The target is aminoglycoside 6-adenylyltransferase from Paenibacillus.

Target sequence: MLLDKTGNGHLIIPQTTTTPLTPPISETAFLQVVNMYCFASLYVAKQILRHDMWVAKQRDTDCKQLLLQMIEWHAKALHGADYDTWHAEKFLNEWAEQEIVADLKKSFGEYDPHHSWAALIVSFELFNRLSLEVAAKYKYTFPGDLFSHIQTWLEEQYDKHR

Starting minibinder sequence: MSKALQALAELKRIAREEGLDELEKIVEKVESFVSAKEAGIEDIDNEDILNLINESALSLVKVEIKEDPPSEEISKAFIILNKIAEEVASQ

Computed backbone of the complex, before any changes:
């Protein structure tokens, strides 16, 4: 998928990062998903700031696909490569860790800026934590500065708009 | 020119056109490392190239944070950066 040329500012996630089959994790694939999630989360935040809630929720769907990929990699890091994740999206509440499911419930928010901010922060913190645990398991370089920089900005914007 | 070097040239063009001096410098280092590795001149570790790609991603995020509305050219640069990572890993 390519960037939308109409200038609508849609973030298009390349299909190579969301292939129909569960791709094996590699350090390159891990970093691609991390980088895409971090960038997409900034886009969602900016739409919330503009009160463009339909677009914010559409782009949050892109974030959720990347989060789902990380949840699946995390589950396989924890339980082994042969752990059945049912093509990731099916039966997630059963194969994912219960604390992940609990956080995920809080990550969708309501159709308004205030609840969407809170939900975005929950989503970002969950993705950050899972990414750290996955990187630790496979001894990948973890881009902590990327996460810190975005998290600081999100928190500043949240405080500014209380 | 390899696919990786072609993508790096496009990313460098965007960095120049958008006035992204920090990104341009990092991309030039990536070009140098990829060229040397492809030519067999140096035994360049892929981890060193991936670290530079991560520096590029951080540089792009620092710029995008300041953009309102979100920048199409910065988004395009980010997509190209991920393609570079993919092409380097396939070598």
């Amino acid at each position: 998928m390519l960037l939308d040329k109409t200038g609508n500012g849609h973030l298009i996630i390349p299909q190579t990062t969301t292939t129909p089959l569960t791709p094996p994790i590699s350090e390159t694939a891990f970093l691609q998903v991390v980088n895409m999630y971090c960038f997409a989360s900034l886009y969602v935040a900016k739409q919330i700031l503009r009160h463009d809630m339909w677009v914010a929720k559409q782009r949050d769907t892109d974030c959720k696909q990347l989060l789902l990929q990380m949840i699946e990699w995390h589950a396989k890091a924890l339980h082994g490569a042969d752990y059945d994740t049912w093509h990731a999206e099916k039966f997630l509440n059963e194969w994912a860790e219960q604390e992940i499911v609990a956080d995920l419930k809080k990550s969708f928010g309501e159709y308004d800026p205030h609840h969407s901010w809170a939900a975005l922060i929950v989503s970002f913190e969950l993705f950050n934590r899972l990414s750290l645990e996955v990187a630790a398991k496979y001894k990948y370089t973890f881009p902590g500065d990327l996460f810190s920089h975005i998290q600081t900005w999100l928190e500043e914007q949240y405080d500014k708009h209380r | 020119m390899s696919k990786a070097l072609q993508a790096l040239a496009e990313l460098k063009r965007i960095a120049r056109e958008e006035g992204l001096d920090e990104l341009e410098k990092i991309v030039e280092k990536v070009e140098s490392f990829v060229s040397a590795k492809e030519a067999g001149i140096e035994d360049i570790d892929n981890e060193d190239i991936l670290n530079l790609i991560n520096e590029s991603a951080l540089s792009l995020v620092k710029v995008e944070i300041k953009e309102d509305p979100p920048s199409e050219e910065i988004s395009k640069a980010f997509i190209i950066l991920n393609k570079i990572a993919e092409e380097v890993a396939s070598q």

All structures and binding changes here are computed, and none has been confirmed by measurement.

The first variant is F78L, in the binder's fourth helix, where Phe78 lies against the target's Asn35 and Phe39. Introduced into this binder, F78L is a predicted improvement for binding, and it becomes the running best. Leucine keeps both partners, while the binder's Leu60 and Val61 now reach Phe39 as Ser75 leaves it. The smaller side chain probably lets the third helix settle around that ring.

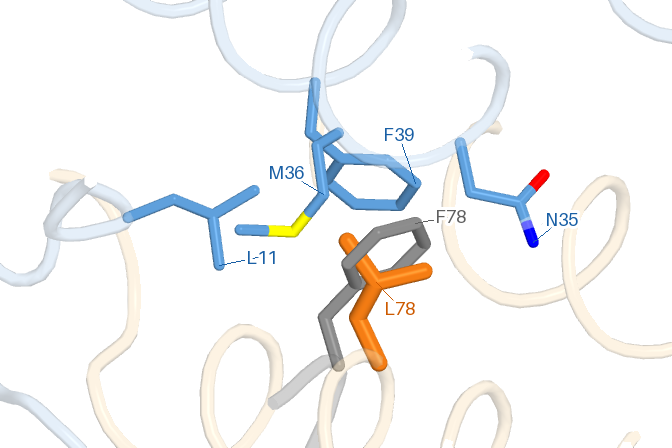
F78L beside the target's Asn35, Met36 and Phe39, with the old side chain gray, the new one orange and target residues blue. These views use one predicted model apiece and draw its polar contacts as dashes; only those that persist from model to model count as bonds in the text.

Next door, I79L changes an isoleucine with no lasting contact to the target. When you put I79L into the binder, predicted affinity holds about level, and Ile79 stays. Leucine makes no lasting contact either, as one might expect of a conservative swap outside the interface.

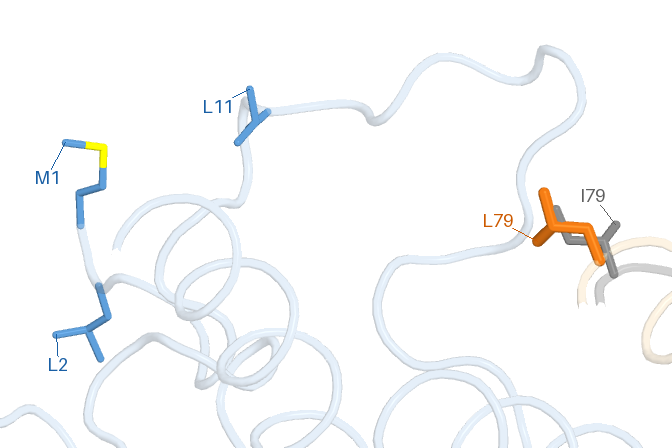
I79L with the target's Met1, Leu2 and Leu11.

E47Q/N82D changes both ends of the binder's contact with the target's Glu27–Asn35 region. Glu47, in the third helix, only grazes the target's Thr141, while Asn82, in the fourth, hydrogen-bonds with the target's Gln32 and Asn35. This variant is predicted to engage the target less strongly than the running best. Gln47 hydrogen-bonds to Thr141 and Asp82 preserves the asparagine's bonds, but the binder's Val61 loses the target's Leu42. A partly buried charge at 82 could be costly, though the two edits cannot be separated.

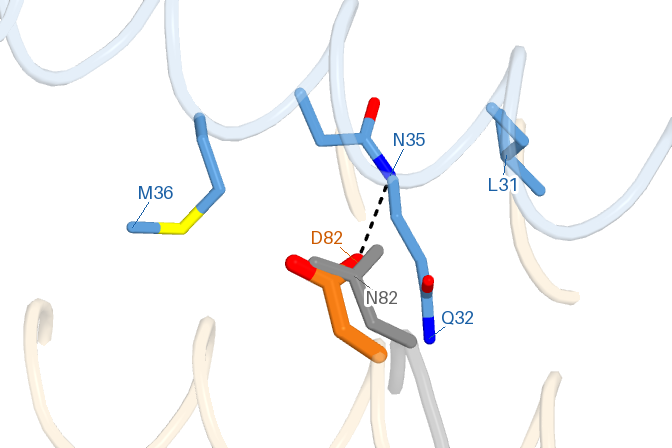
N82D among the target's Leu31, Gln32, Asn35 and Met36.

E64Q removes a charge near the end of the third helix. Glu64 rests against the target's Phe39, Leu42 and Tyr43, and holds its Lys46 through a salt bridge and a backbone hydrogen bond. Owing to E64Q, the modelled complex weakens sharply, and the edit is dropped. Gln64 keeps Phe39 and hydrogen-bonds to Tyr43, but lets go of Leu42 and Lys46, although the binder's Ile65 picks up a backbone bond to the lysine. Val61 also loses Leu42, so in this background the cost may lie in loosened packing as well as the missing charge.

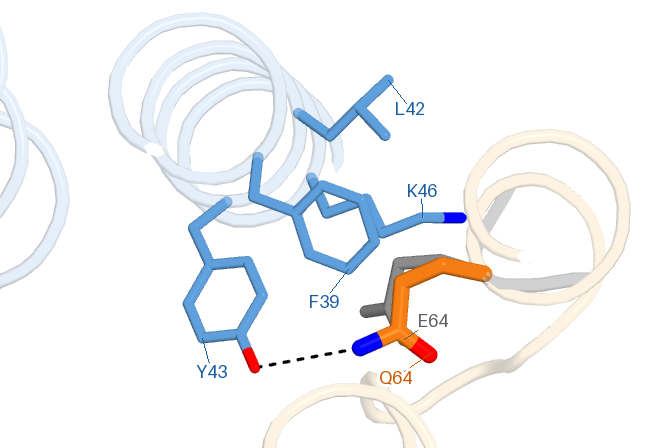
E64Q with the target's Phe39, Leu42, Tyr43 and Lys46.

A57S/L60F alters the middle of the third helix, where Ala57 brushes the target's Asn35, Phe39 and Leu146, and Leu60 leans on Phe39. Against the target, this variant shows a large loss in predicted affinity. The model no longer places the binder reliably, so there are no new contacts to read. A ring at 60 may crowd Phe39, or a hydroxyl at 57 may sit poorly in nonpolar surroundings.

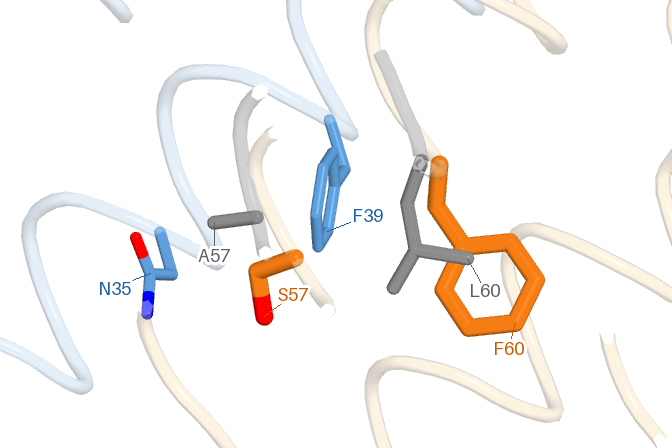
A57S/L60F near the target's Asn35 and Phe39.

I53V/E86D shortens two binder side chains. Ile53, in the third helix, has no persistent target contact, and Glu86, in the fourth, skims the target's Thr28 and Gln32. Together the edits are a predicted setback for binding. Val53 also stays clear of the target, and Asp86 skims only Gln32. Such small contact changes hardly explain the result, though both new residues are poorer helix formers.

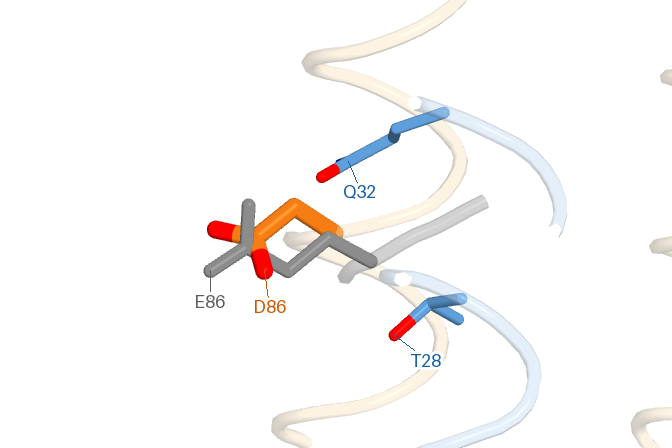
E86D with the target's Thr28 and Gln32.

E72D shortens a glutamate near the start of the fourth helix that does not steadily touch the target. With E72D in the binder, computed affinity stays about the same, and the running best stands. Aspartate likewise finds no partner and carries the same charge, so the target probably sees little difference.

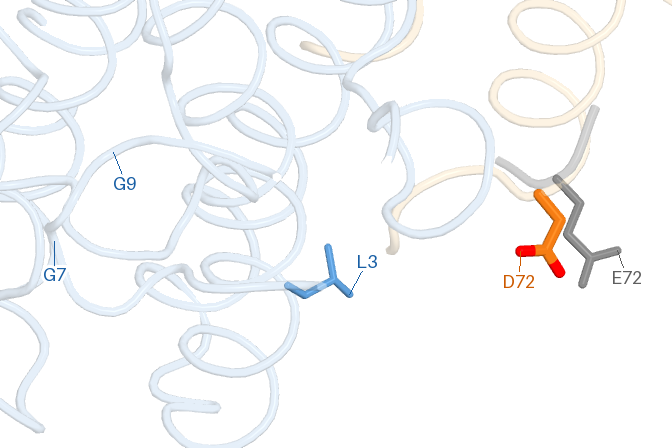
E72D with the target's Leu3, Gly7 and Gly9.

L60Y puts a tyrosine where the binder's Leu60 meets the target's Phe39. The L60Y variant is predicted to engage the target far less strongly than the running best. As with A57S/L60F, no dependable binding arrangement emerges. This time position 60 changes alone, which suggests that an aromatic ring fits badly there.

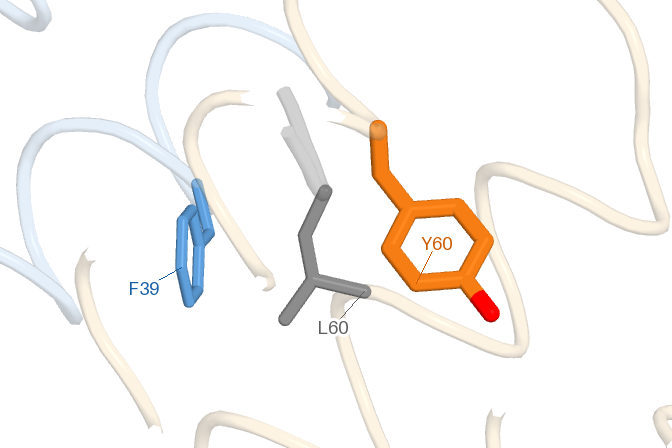
L60Y beside the target's Phe39.

E67A lies in the loop between the third and fourth helices, where Glu67 makes a backbone hydrogen bond to the target's Lys46. Owing to E67A, the modelled complex strengthens, and the edit joins F78L in the running best. Alanine keeps that bond, which needs no glutamate side chain. The only new feature brings the binder's Glu47 close to the target's Glu27, a like-charge pairing that cannot account for the gain. Perhaps an acidic loop benefits from shedding a charge.

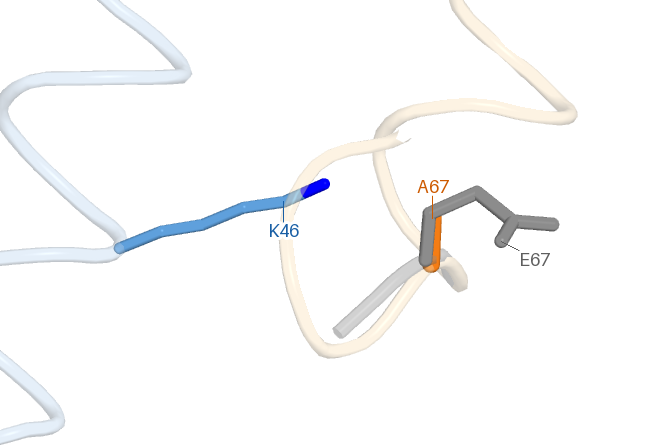
E67A with the target's Lys46.

E64W/P70F brings in two large rings. Glu64 currently contacts the target's Phe39 and Leu42 and forms its salt bridge with Lys46, while Pro70, in the loop, sits against the target's Tyr43 and Lys46. Against the target, the variant gives a loss in computed affinity. Trp64 spreads across Phe39, Leu42, Tyr43 and Lys46 without the salt bridge, and Phe70 turns to the target's Arg50. The whole binder shifts, with its Glu47 trading the target's Thr141 for Thr28 and its Leu50 leaving Glu27. The combined bulk seems to push it out of register.

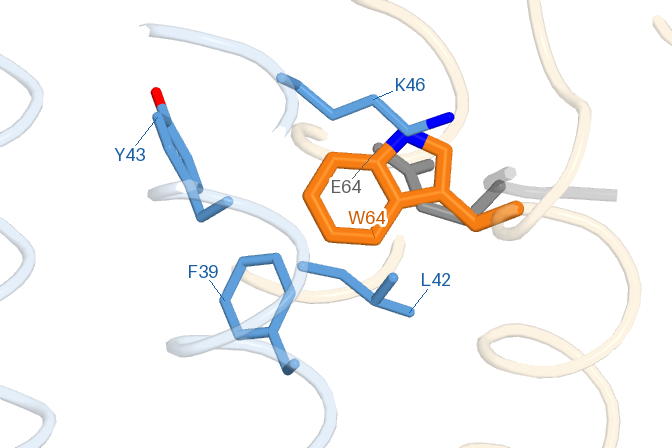
E64W with the target's Phe39, Leu42, Tyr43 and Lys46.

P70G/A85Q removes the same proline from the target's Tyr43 and Lys46, and enlarges Ala85, a fourth-helix residue just within reach of the target's Thr28. Introduced into this binder, the pair is a predicted setback. Gln85 now rests on Thr28, but Gly70 makes no lasting contact, and the binder's Val61 and Ile74 lose the target's Leu42 and Phe39, respectively. Both variants that replace Pro70 fare worse, hinting that its rigid ring helps seat the loop, though neither tests it alone.

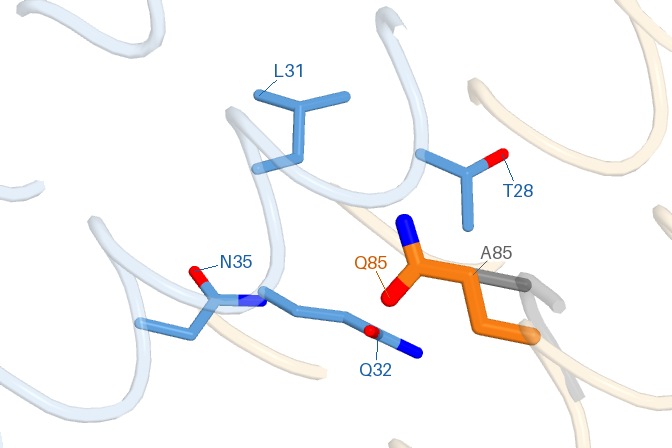
A85Q with the target's Thr28, Leu31, Gln32 and Asn35.

N54R lengthens a third-helix residue that only brushes the target's Leu31, Thr141 and Pro143. When you put N54R into the binder, predicted affinity rises, and the edit is carried forward with F78L and E67A. Arg54 lies along Leu31 and Thr141 and forms a salt bridge with the target's Glu27. Its long aliphatic stem probably fills space that asparagine left open, with the charged tip meeting a suitable partner.

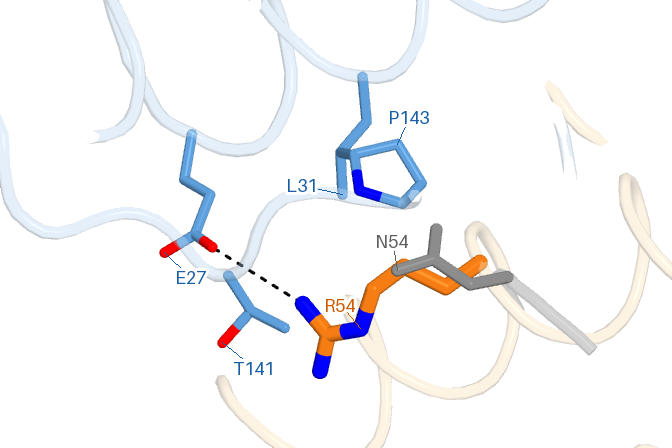
N54R with the target's Glu27, Leu31, Thr141 and Pro143.

L60Y now comes up on this newer background, where Leu60 still touches the target's Phe39. The variant is predicted to bind far less strongly than the running best. Here the binder does settle into place and Tyr60 contacts Phe39, but the binder's Ile65 loses the target's Leu42. The ring may prop the end of the helix away from the surface.

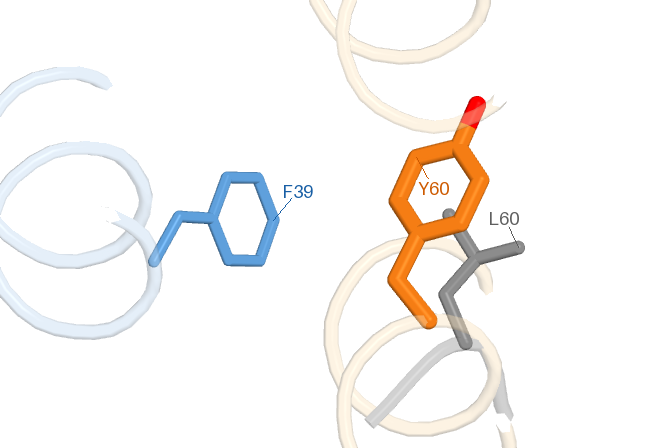
L60Y against the target's Phe39.

R54L replaces the arginine that pairs with the target's Glu27 and covers its Leu31 and Thr141. Owing to R54L, the modelled complex weakens considerably. Leu54 touches Thr141 and Pro143 but reaches neither Glu27 nor Leu31. From this variant alone, the lost charge and the lost reach are equally plausible causes.

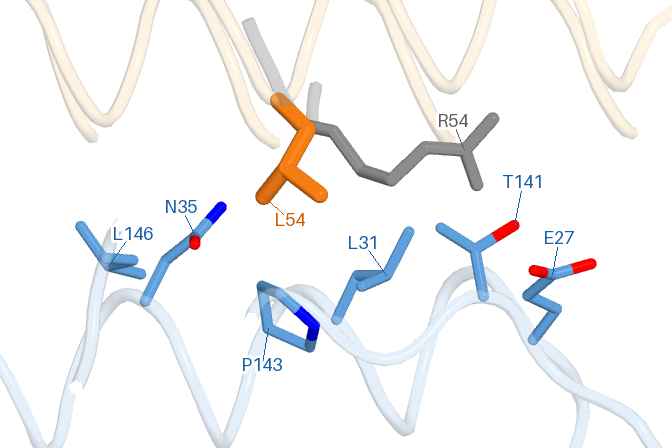
R54L with the target's Glu27, Leu31, Thr141, Pro143 and Leu146.

R54M swaps the same arginine, with its hold on Glu27, Leu31 and Thr141, for an uncharged, unbranched chain. Against the target, R54M shows essentially no change in predicted affinity, and Arg54 stays. Methionine has no salt bridge, yet it spans Leu31, Thr141 and Pro143. Since arginine and methionine both lie against Leu31, while asparagine and leucine fall short, reach seems to matter more than charge.

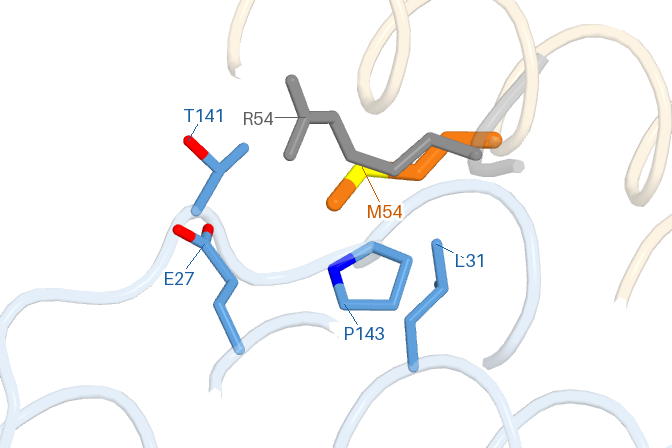
R54M with the target's Glu27, Leu31, Thr141 and Pro143.

V30M/E64Q changes Val30, a second-helix residue with no steady target contact, together with Glu64, which lies against the target's Phe39, Leu42 and Tyr43 and pairs with its Lys46. Introduced into this binder, the combination is a predicted improvement and becomes the running best. Met30 stays away from the target. Gln64 gives up the salt bridge and Tyr43 but, unlike before, keeps Leu42 and the backbone bond to Lys46, and the binder's Ile65 again adds a backbone bond to that lysine. Met30 may adjust the helical bundle, or E67A and N54R may have changed what position 64 tolerates. Neither edit can take the credit alone, but the salt bridge appears dispensable here.

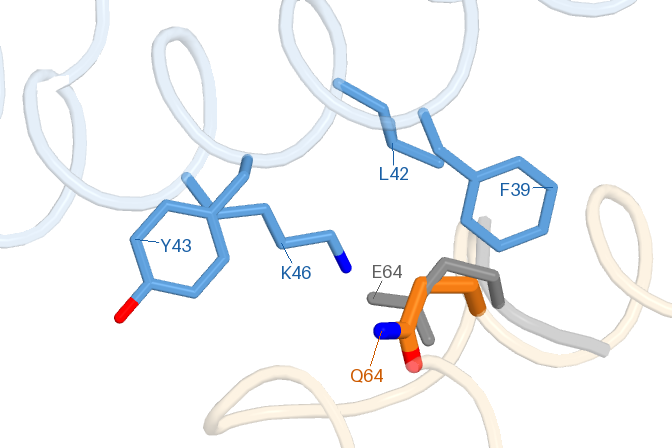
E64Q among the target's Phe39, Leu42, Tyr43 and Lys46.

The best design overall carries V30M/N54R/E64Q/E67A/F78L. It is predicted to bind far better than the starting binder, with a confidently modelled interface.

Final sequence: MSKALQALAELKRIAREEGLDELEKIVEKMESFVSAKEAGIEDIDNEDILNLIRESALSLVKVQIKADPPSEEISKALIILNKIAEEVASQ

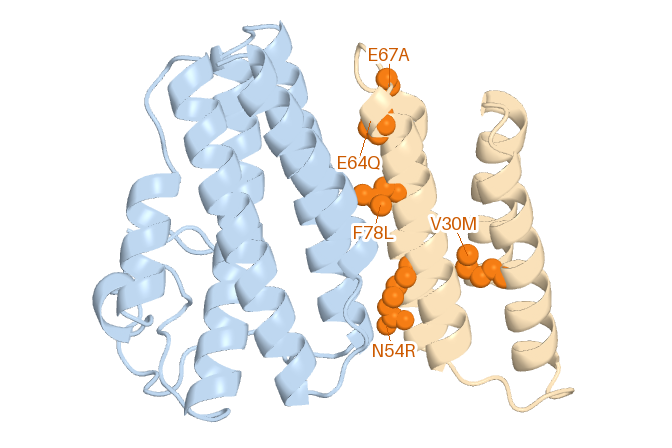
The final complex, with the target pale blue, the binder pale orange and side chains that differ from the start as orange spheres.

For this target, the predictions favor a snug, mostly aliphatic surface around its Phe39 and Leu42, supplied by the binder's Leu60, Val61, Ile65, Ile74 and Leu78. Leucine is preferred to an aromatic ring at both 60 and 78. Position 54 wants a long, flexible side chain, arginine or methionine, that reaches the target's Leu31 and Thr141.

The target's Lys46 is held by backbone hydrogen bonds from binder positions 64, 65 and 67, and alanine is favored over glutamate at 67. Position 64 can be glutamate or, in a suitable background, glutamine, apparently provided that it stays against Leu42. Pro70, against the target's Tyr43, and Asn82, bonded to its Gln32 and Asn35, look worth keeping, although each was changed only alongside another edit. The predictions argue against rings at 60, leucine at 54, added bulk at 64 and 70 together, and edits that pull the third helix off the target's Leu42.